# Redesigning a minibinder against lactoylglutathione lyase

Target, lactoylglutathione lyase: MSKMIFINLPVADLAAATSFYAALGCTKNDQFSDDSSSSMVWSDQITFQLLTRDYFQTFTSKPVGDAHGSCQVLLALSATSREEVDHLAGTAGGHGGKSDPRPPMDMGFLYNRAVEDPDGNVIELVWMNPDAVMGEAPEGVA

Starting minibinder, 65 residues: SESDLFLRYMQMFVPGVEPKEKPAYMLNILNNFLKWFKENKSGDDAEKELKDFLKKFMKIYKKVQ

A model of the two together, with the target as the first chain:
């Protein structure tokens, strides 16, 4: 059985953050969502739990962080194509986030764009072309 | 630097590769990176960046052989 991760993030506006993560490609699990939290499933093993800041604070005595003022994590997610990177980064940016807070990195066989969610968290979308890297090493030129 | 960012990203994809295929997979990654680097970087700063990258890459590569 594969291990799971649930990434709990404090959000200022639950509806706005839910819209962003849906546009990013997550599916909302309504069964495990309420007025204080949205369960946003990225894949079978990876879920973003969006919690209102007041609700998040009930689980810790530390001050709840502000991702606009400091960066604690970079969340790197793999994508299945170059087109998916562009679609998700462009669509999510329009849902209260920010596209390309860092310039895209395009090496042809590897492609990355970043976005910020509405609370300032940095998400990196990364694709590596499997056709360029799978199989035997390229034949050398003589 | 772009080479450091690349090192972090390429490590996202190696763990899922079958162990016996990892050496060839990493050499294919290296060949593609070197082609890109030659086309996009030049000068004394590029030479230092490449040397530093190769040192880091080879440390990882030795672990998958």
């Amino acid at each position: 059985m594969s291990k799971m991760i649930f990434i709990n993030l404090p959000v200022a506006d639950l509806a706005a953050a839910t819209s962003f993560y849906a546009a990013l490609g997550c599916t909302k699990n309504d069964q495990f969502s309420d007025d204080s939290s949205s369960s946003m499933v990225w894949s079978d093993q990876i879920t973003f739990q969006l919690l209102t800041r007041d609700y998040f604070q009930t689980f810790t005595s530390k001050p709840v962080g502000d991702a606009h003022g400091s960066c604690q994590v970079l969340l790197a997610l793999s994508a299945t194509s170059r087109e998916e990177v562009d679609h998700l980064a462009g669509t999510a940016g329009g849902h209260g986030g920010k596209s390309d807070p860092r310039p895209p990195m395009d090496m042809g066989f590897l492609y990355n764009r970043a976005v910020e969610d509405p609370d300032g968290n940095v998400i990196e979308l990364v694709w590596m072309n499997p056709d360029a890297v799978m199989g035997e090493a390229p034949e050398g030129v003589a | 630097s772009e080479s450091d960012l690349f090192l972090r990203y390429m490590q996202m994809f190696v763990p899922g590769v079958e162990p016996k295929e990892k050496p060839a997979y990493m050499l294919n990654i290296l060949n593609n990176f070197l082609k890109w680097f030659k086309e996009n970087k030049s000068g004394d700063d590029a030479e230092k960046e490449l040397k530093d990258f190769l040192k880091k890459f080879m440390k990882i590569y030795k672990k998958v052989q």

The site combines a strand surface, including target Leu110, Asn112, Glu124, Val126 and Met128, with a loop carrying Arg102, Met105, Met107 and Phe109. Nearby, target Ala132 and Val133 sit in a short helix leading into the C-terminal tail. Binder helix 1 lies across the strands and loop, while helix 2 reaches from that loop to the tail. Every residue numbered above 65 below belongs to the target, and the rest belong to the binder.

All structures and binding outcomes here are computed predictions, and none comes from an experiment. Each variant is built on and compared with the baseline, meaning the best design so far.

## 1. Ile29Val

Relative to the baseline, Ile29Val makes the predicted interaction neither stronger nor weaker. Ile29, in helix 2, rests against target Met128 and Val133. Valine is one carbon smaller and reaches only Val133, so the extra reach of isoleucine appears dispensable. The starting design remains the baseline.

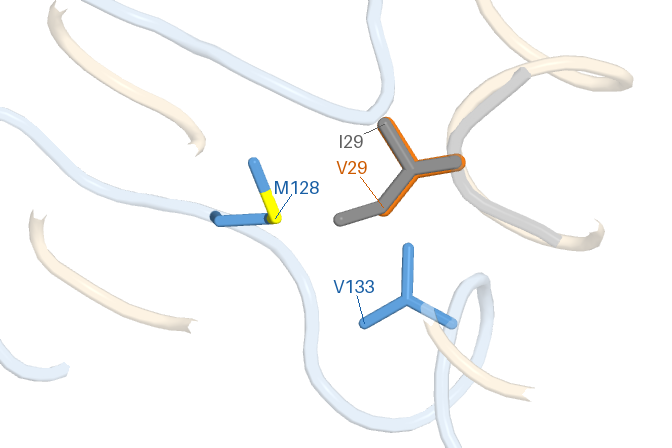
Ile29Val beside target Met128 and Val133, with the old side chain gray, the new one orange and target residues blue. Throughout, dashed lines are the polar contacts of just the one model drawn; the text follows the consensus of the predictions, so the two can differ.

## 2. Leu5Ile/Trp36Tyr

The calculations indicate that Leu5Ile/Trp36Tyr is neutral toward complex formation. In helix 1, Leu5 touches target Arg102 and Met105, whereas isoleucine keeps only Met105. In helix 2, tyrosine takes over the contact of Trp36 with target Met107, which binder Glu2 now also reaches. Both replacements preserve the general character of the side chain, which may be why little changes. Neither is kept.

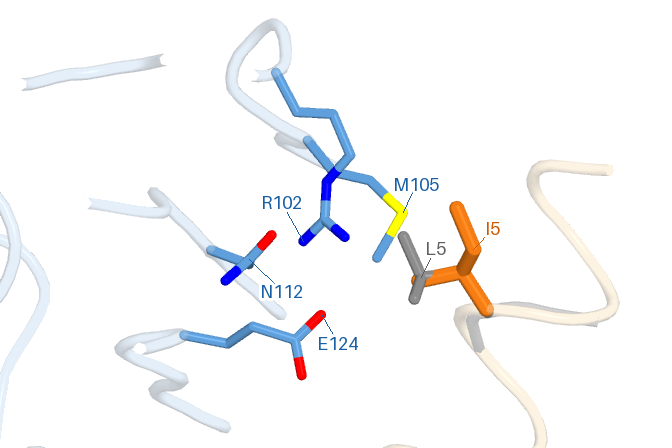
Leu5Ile with target Arg102, Met105, Asn112 and Glu124.

## 3. Asn28Ile

Predicted binding after Asn28Ile is about the same. Asn28, in helix 2, hydrogen-bonds to the target backbone at Val133, Gly135 and Glu136. An isoleucine side chain cannot make these bonds, though it still leans on Val133, and binder Phe6 also loses target Leu110. Nonpolar contact may offset the missing bonds, but the contacts alone don't explain the tolerance. Asn28 stays.

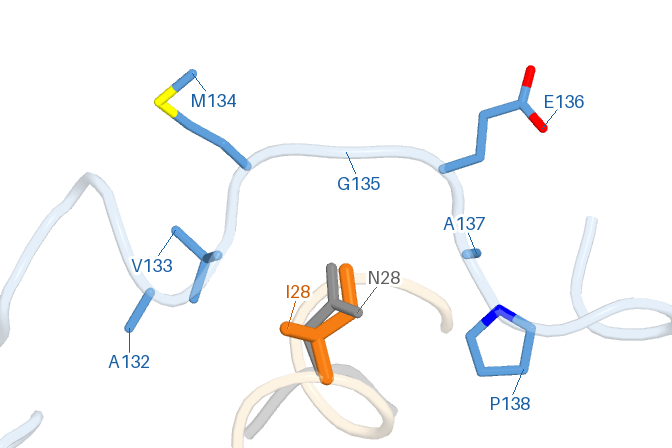
Asn28Ile alongside the target stretch from Ala132 to Pro138.

## 4. Leu5Met/Phe33Tyr

With Leu5Met/Phe33Tyr, the binder is predicted to perform like the baseline. Flexible methionine covers target Arg102 and Met105 as leucine does, and Tyr33 in helix 2 meets target Met107 just like Phe33. The added hydroxyl finds no hydrogen-bond partner on the target, and binder Glu2 slips off Met105. The baseline is unchanged.

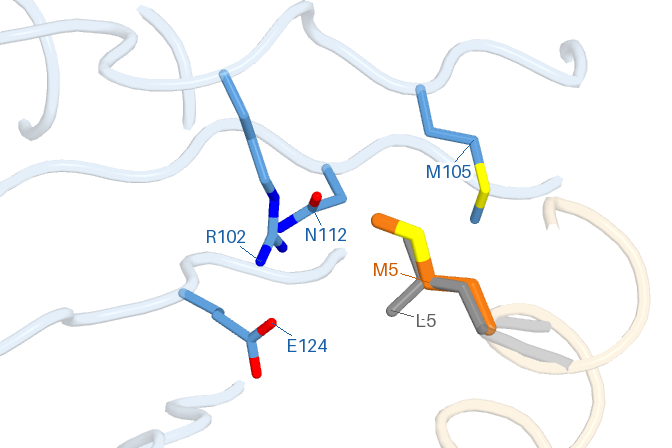
Leu5Met with target Arg102, Met105, Asn112 and Glu124.

## 5. Tyr25Phe/Ile29Val

If I had to sum up the prediction for Tyr25Phe/Ile29Val in a word, it'd be better. Tyr25, in helix 2, contacts target Val133 and Met134. Phenylalanine keeps both and adds Met128, while Val29 here holds on to both Met128 and Val133.

Since Ile29Val alone is neutral, the gain probably comes from Phe25 or from the two working together. A ring without a hydroxyl plausibly settles more easily into this nonpolar patch. Both replacements enter the baseline.

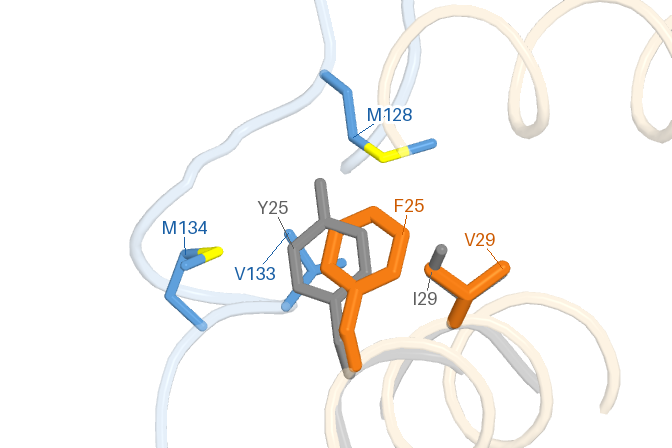
Tyr25Phe/Ile29Val with target Met128, Val133 and Met134.

## 6. Val29Tyr

Flag on Val29Tyr: possible affinity loss, as the variant is predicted to be worse. Tyrosine keeps valine's contacts with target Met128 and Val133 and extends to Phe109 and Leu110. Touching more residues need not mean fitting better: a space that accepts valine or isoleucine may be crowded by a large ring with a polar tip. Val29 stays.

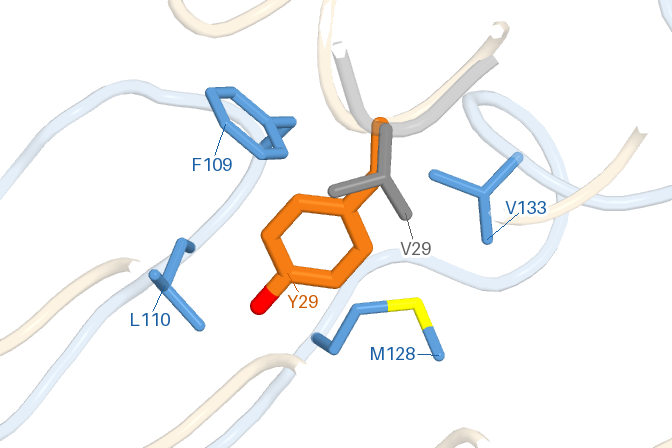
Val29Tyr among target Phe109, Leu110, Met128 and Val133.

## 7. Leu5Gln/Val14Leu/Asp44Glu

Relative to the baseline, Leu5Gln/Val14Leu/Asp44Glu makes the modelled interaction stronger. Gln5 lies against target Met105, as leucine does. Position 14 in helix 1 and position 44 in helix 3 have no lasting target contact before or after. Elsewhere, binder Glu2 loses Met105 and Val29 loses Met128.

The contacts don't explain the gain. Leucine and glutamate generally favor helices more than valine and aspartate, so a steadier fold is possible, but no single replacement can be credited. All three are carried forward.

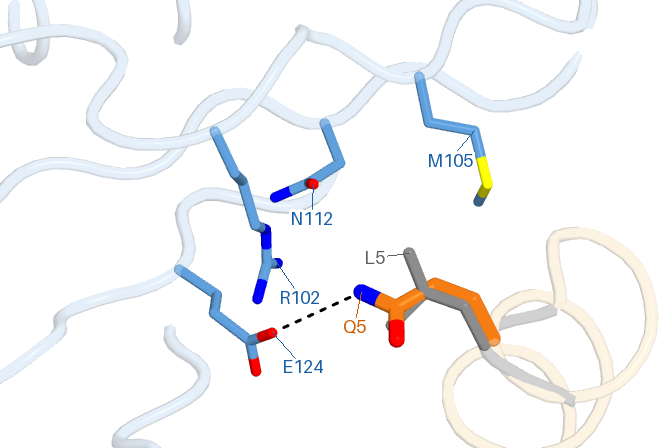
Leu5Gln with target Arg102, Met105, Asn112 and Glu124.

## 8. Glu2Met/Pro15Ala

The calculations indicate that Glu2Met/Pro15Ala favors complex formation. Glu2, at the start of helix 1, only grazes target Met105 and Met107, whereas methionine settles against both. Position 15 makes no persistent target contact either way, and binder Met12 loses target Val126.

A nonpolar side chain should suit the two target methionines better than a carboxylate, and removing proline may regularize helix 1. Either could be responsible, and both join the baseline.

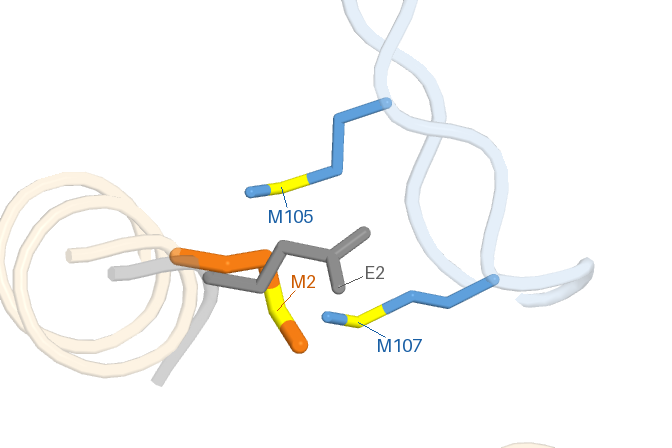
Glu2Met beside target Met105 and Met107.

## 9. Gln5Gly/Phe6Asn/Leu27Ala

Predicted binding after Gln5Gly/Phe6Asn/Leu27Ala is weaker. In the baseline, Gln5 touches target Met105 and hydrogen-bonds to Asn112, and glycine does neither. Asn6 keeps the contacts of Phe6 with target Met107 and Leu110 but loses Phe109. In helix 2, Ala27 meets target Val141 in place of Ala137 and Pro138.

Binder Met2 also loses Met107, and Asn28 loses Pro138. Thinner packing along both helices is a likely cause, and the variant is dropped.

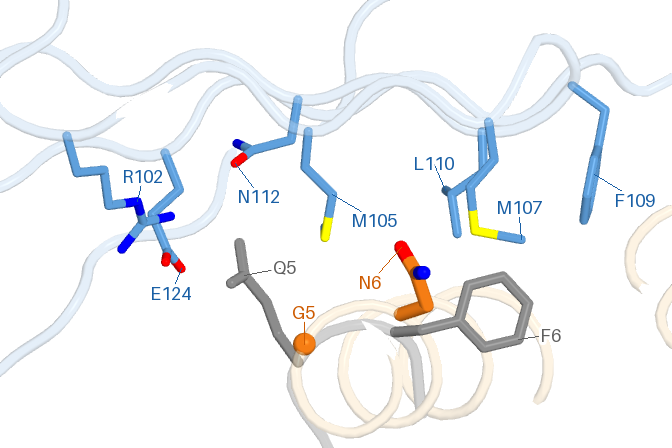
Gln5Gly/Phe6Asn with target Arg102, Met105, Met107, Phe109, Leu110, Asn112 and Glu124.

## 10. Phe6Asp/Leu27Glu

With Phe6Asp/Leu27Glu, the binder is predicted to underperform the baseline by a wide margin. Asp6 retains target Met107 but gives up Phe109 and Leu110, while Glu27 keeps Ala137 and trades Pro138 for Val141. Binder Met2 and Ala24 lose Met107 and Ala137 respectively, and Asn28 loses its bond to the Glu136 backbone. Both replacements put charge against nonpolar surface, which probably carries a desolvation cost. Neither is kept.

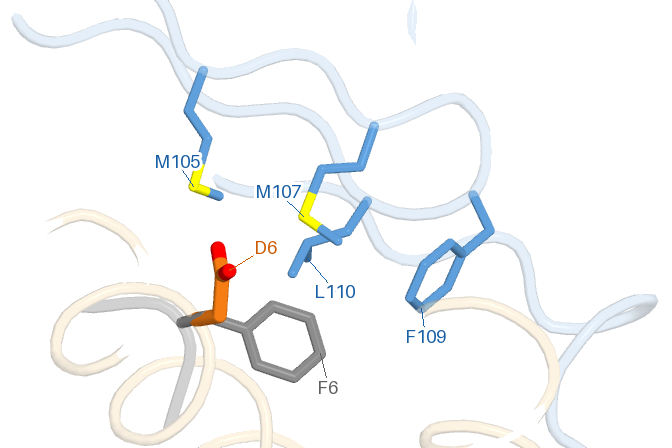
Phe6Asp with target Met105, Met107, Phe109 and Leu110.

## 11. Tyr9Phe/Asn31Asp

In a word, the prediction for Tyr9Phe/Asn31Asp is neutral. Tyr9, in helix 1, hydrogen-bonds to target Arg102, Asn112 and Glu124. Phenylalanine forfeits those bonds but still nestles among Met105, Leu110, Asn112, Glu124 and Val126. In helix 2, Asp31 keeps target Pro138 and adds Val141. Binder Met2 loses Met107, and Gln5 loses its bond to Asn112.

The ring at position 9 seems to matter more than its hydroxyl, although Asp31 could be masking a loss. The baseline stands.

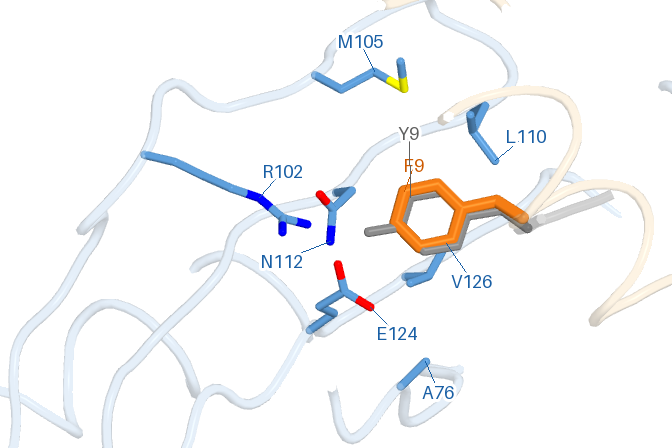
Tyr9Phe with target residues including Arg102, Leu110, Asn112 and Glu124.

## 12. Tyr9His/Asn28Val/Asn32Tyr

Flag on Tyr9His/Asn28Val/Asn32Tyr: possible affinity loss, predicted to be large. His9 still bonds to target Asn112 and touches Leu110 and Val126, but loses Arg102, Met105 and Glu124. Val28 gives up its backbone bonds and shifts from Val133 and Pro138 to Gly135 and Glu136.

Asn32, in helix 2, touches target Phe109 and bonds to the Ala132 backbone. Tyrosine spreads along the tail and bonds to the Glu136 backbone instead. Binder Lys35 gains a bond to the Glu139 backbone, while Met2, Gln5 and Phe6 shed contacts. The new tail contacts apparently cannot repay the losses, and the variant is dropped.

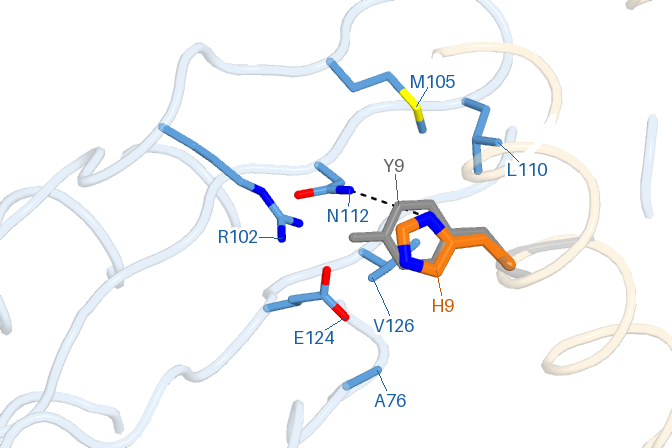
Tyr9His with target residues including Arg102, Met105, Asn112 and Glu124.

## 13. Tyr9Leu/Asn28Tyr/Trp36Leu

Relative to the baseline, Tyr9Leu/Asn28Tyr/Trp36Leu makes the predicted interaction much weaker. The binder cannot be placed reliably, so its new contacts are unknown. The variant removes the Tyr9 ring from the target strands, the Asn28 amide that bonds to Val133 and Glu136, and the Trp36 ring from Met107. Their shares cannot be separated, and none of the replacements is kept.

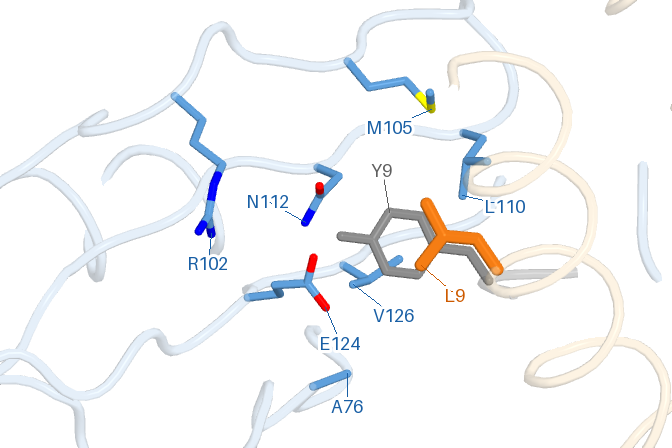
Tyr9Leu with target residues including Met105, Leu110, Asn112 and Val126.

## 14. Arg8Trp/Asn28Asp/Trp36Lys

The calculations indicate that Arg8Trp/Asn28Asp/Trp36Lys strongly disfavors complex formation. Again the modelled arrangement is too uncertain to read. In the baseline, Arg8 of helix 1 forms a salt bridge with target Glu124, despite lying near the like-charged Arg102. Tryptophan cannot form that bridge, aspartate lacks the hydrogen-bond donor of Asn28, and lysine brings charge to a position facing target Met107. Any of these could contribute, and the baseline stands.

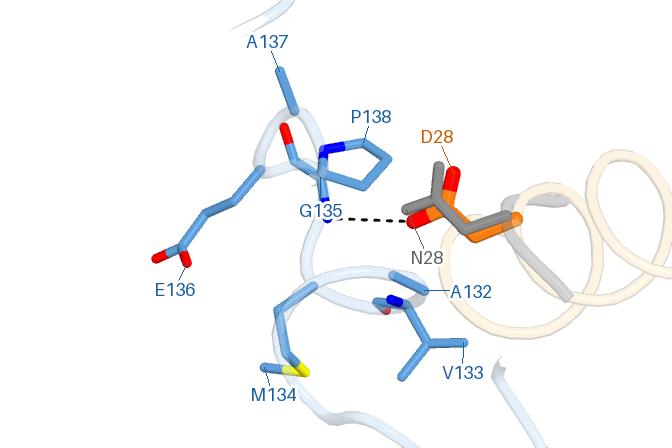
Asn28Asp with the target stretch from Ala132 to Pro138.

## 15. Tyr9His/Phe25Ile

Predicted binding after Tyr9His/Phe25Ile is much weaker. His9 keeps target Leu110, Val126 and the bond to Asn112, but again loses Arg102, Met105 and Glu124. Ile25 holds Val133 and lets go of Met128 and Met134. Binder Ala24 and Leu27 lose their tail contacts, though Asn28 picks up Gly135. Shrinking two well-surrounded side chains probably loosens both helices on the target. Neither replacement is kept.

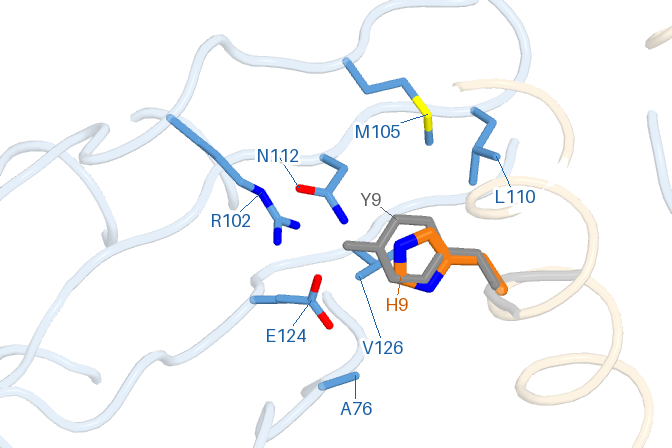
Tyr9His with target residues including Leu110, Asn112, Glu124 and Val126.

## 16. Leu27His/Asn32His

With Leu27His/Asn32His, the binder is expected to underperform the baseline. Leu27 lies against target Ala137 and Pro138, whereas histidine finds no stable partner. His32 touches Phe109 and Ala132 but lacks asparagine's backbone bond. Binder Phe6, Phe25 and Asn28 lose Leu110, Met134 and Pro138 respectively. Histidine seems to reproduce neither leucine's nonpolar surface nor asparagine's bonding geometry, and the variant is dropped.

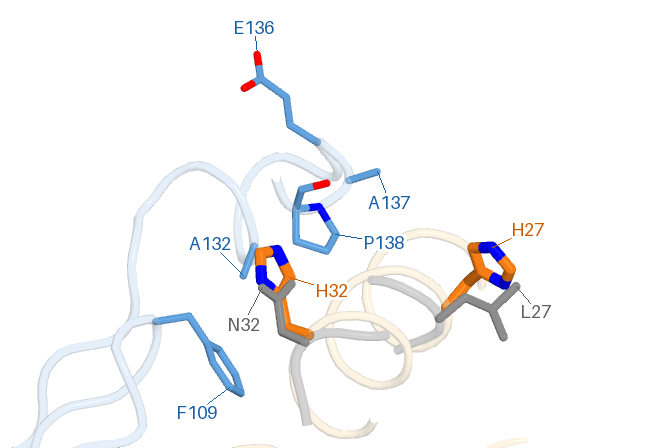
Leu27His/Asn32His with target Phe109, Ala132, Glu136, Ala137 and Pro138.

## 17. Lys63Ser

If I had to sum up the computed effect of Lys63Ser in a word, it'd be better. Position 63 lies near the end of helix 3, where neither residue engages the target. At the interface, binder Met12 regains target Val126 and releases Leu77. That small exchange doesn't explain the gain, which is presumably indirect. Ser63 joins the baseline.

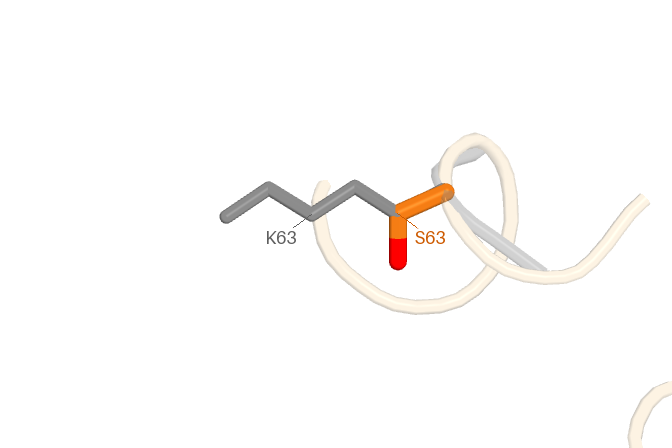
Lys63Ser, with no target residue near enough to be drawn.

## 18. Asn32Phe/Trp36Val

Flag on Asn32Phe/Trp36Val: possible affinity loss, and a large one in the prediction. Phe32 touches target Phe109, Ala132, Ala137 and Pro138 but cannot make asparagine's bond to the Ala132 backbone. Val36 keeps Met107 and adds Phe109. Binder Met12 and Asn28 gain contacts, including an Asn28 bond to the Ala132 backbone, while Phe6, Ala24 and Phe25 lose Leu110, Ala137 and Met134 respectively. Moving bulk from position 36 to 32 may seat helix 2 less well. Neither replacement is kept.

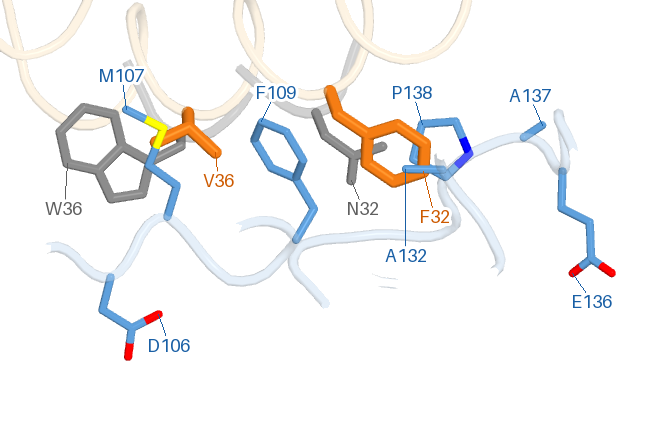
Asn32Phe/Trp36Val with target residues including Met107, Phe109, Ala132 and Pro138.

## 19. Asn28Phe

Relative to the baseline, Asn28Phe makes the predicted interaction much weaker. Asn28 bonds to the target backbone at Val133 and Glu136 and rests against Val133 and Pro138, whereas phenylalanine touches only Ala132. Binder Phe6 loses Leu110, Phe25 loses Met134, Met12 trades Val126 for Leu77, and Val29 gains Phe109.

Isoleucine also removes the hydrogen bonds yet is neutral in the starting design. The ring's bulk is therefore a likelier cause than bond loss alone, though the two baselines differ. Asn28 stays.

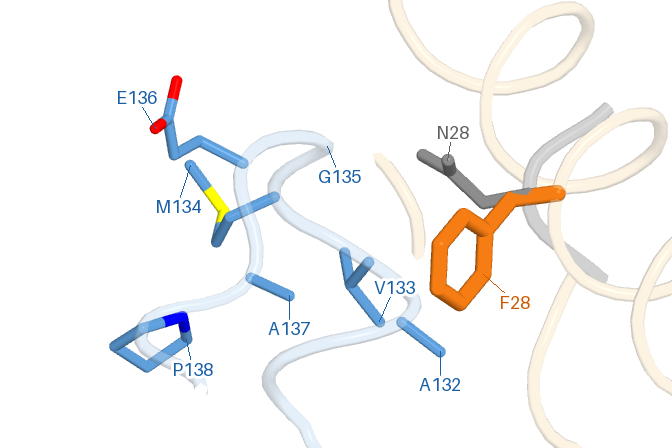
Asn28Phe alongside the target stretch from Ala132 to Pro138.

## The resulting design

The best design overall is variant 17: SMSDQFLRYMQMFLAGVEPKEKPAFMLNVLNNFLKWFKENKSGEDAEKELKDFLKKFMKIYKSVQ

It carries Glu2Met/Leu5Gln/Val14Leu/Pro15Ala/Tyr25Phe/Ile29Val/Asp44Glu/Lys63Ser. It is predicted to bind far better than the starting design, with a confidently modelled interface.

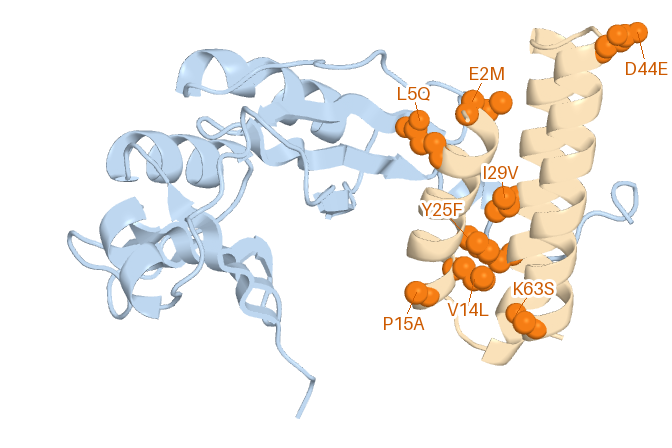
The whole final complex, with the target pale blue, the binder pale orange and side chains that differ from the start as orange spheres.

## What this target wants from a binder

On helix 1, the predictions favor nonpolar cover for the target loop and strands: Met2 against Met105 and Met107, Phe6 against Met107, Phe109 and Leu110, and tyrosine or phenylalanine at position 9. Binder Arg8 pairs with target Glu124, while position 5 accepts several medium-sized side chains. Met12 and Phe13 also cover the strands, though alternatives are untested.

On helix 2, they favor Phe25 and a compact aliphatic residue at 29 against target Met128 and Val133, with Leu27 along the tail. Asparagines at 28 and 32 suit the target backbone, although isoleucine is tolerated at 28 in the starting design. Aromatic residues at 33 and 36 cover target Met107. Positions away from the interface can matter too, as Ser63 shows.

The clearest things to avoid are phenylalanine at 28 and tyrosine at 29, each predicted to weaken binding alone. On evidence from combined replacements only, the predictions also disfavor small, polar or charged residues at 6 and 27, histidine or leucine at 9, isoleucine at 25, rings at 32 and nonaromatic residues at 36.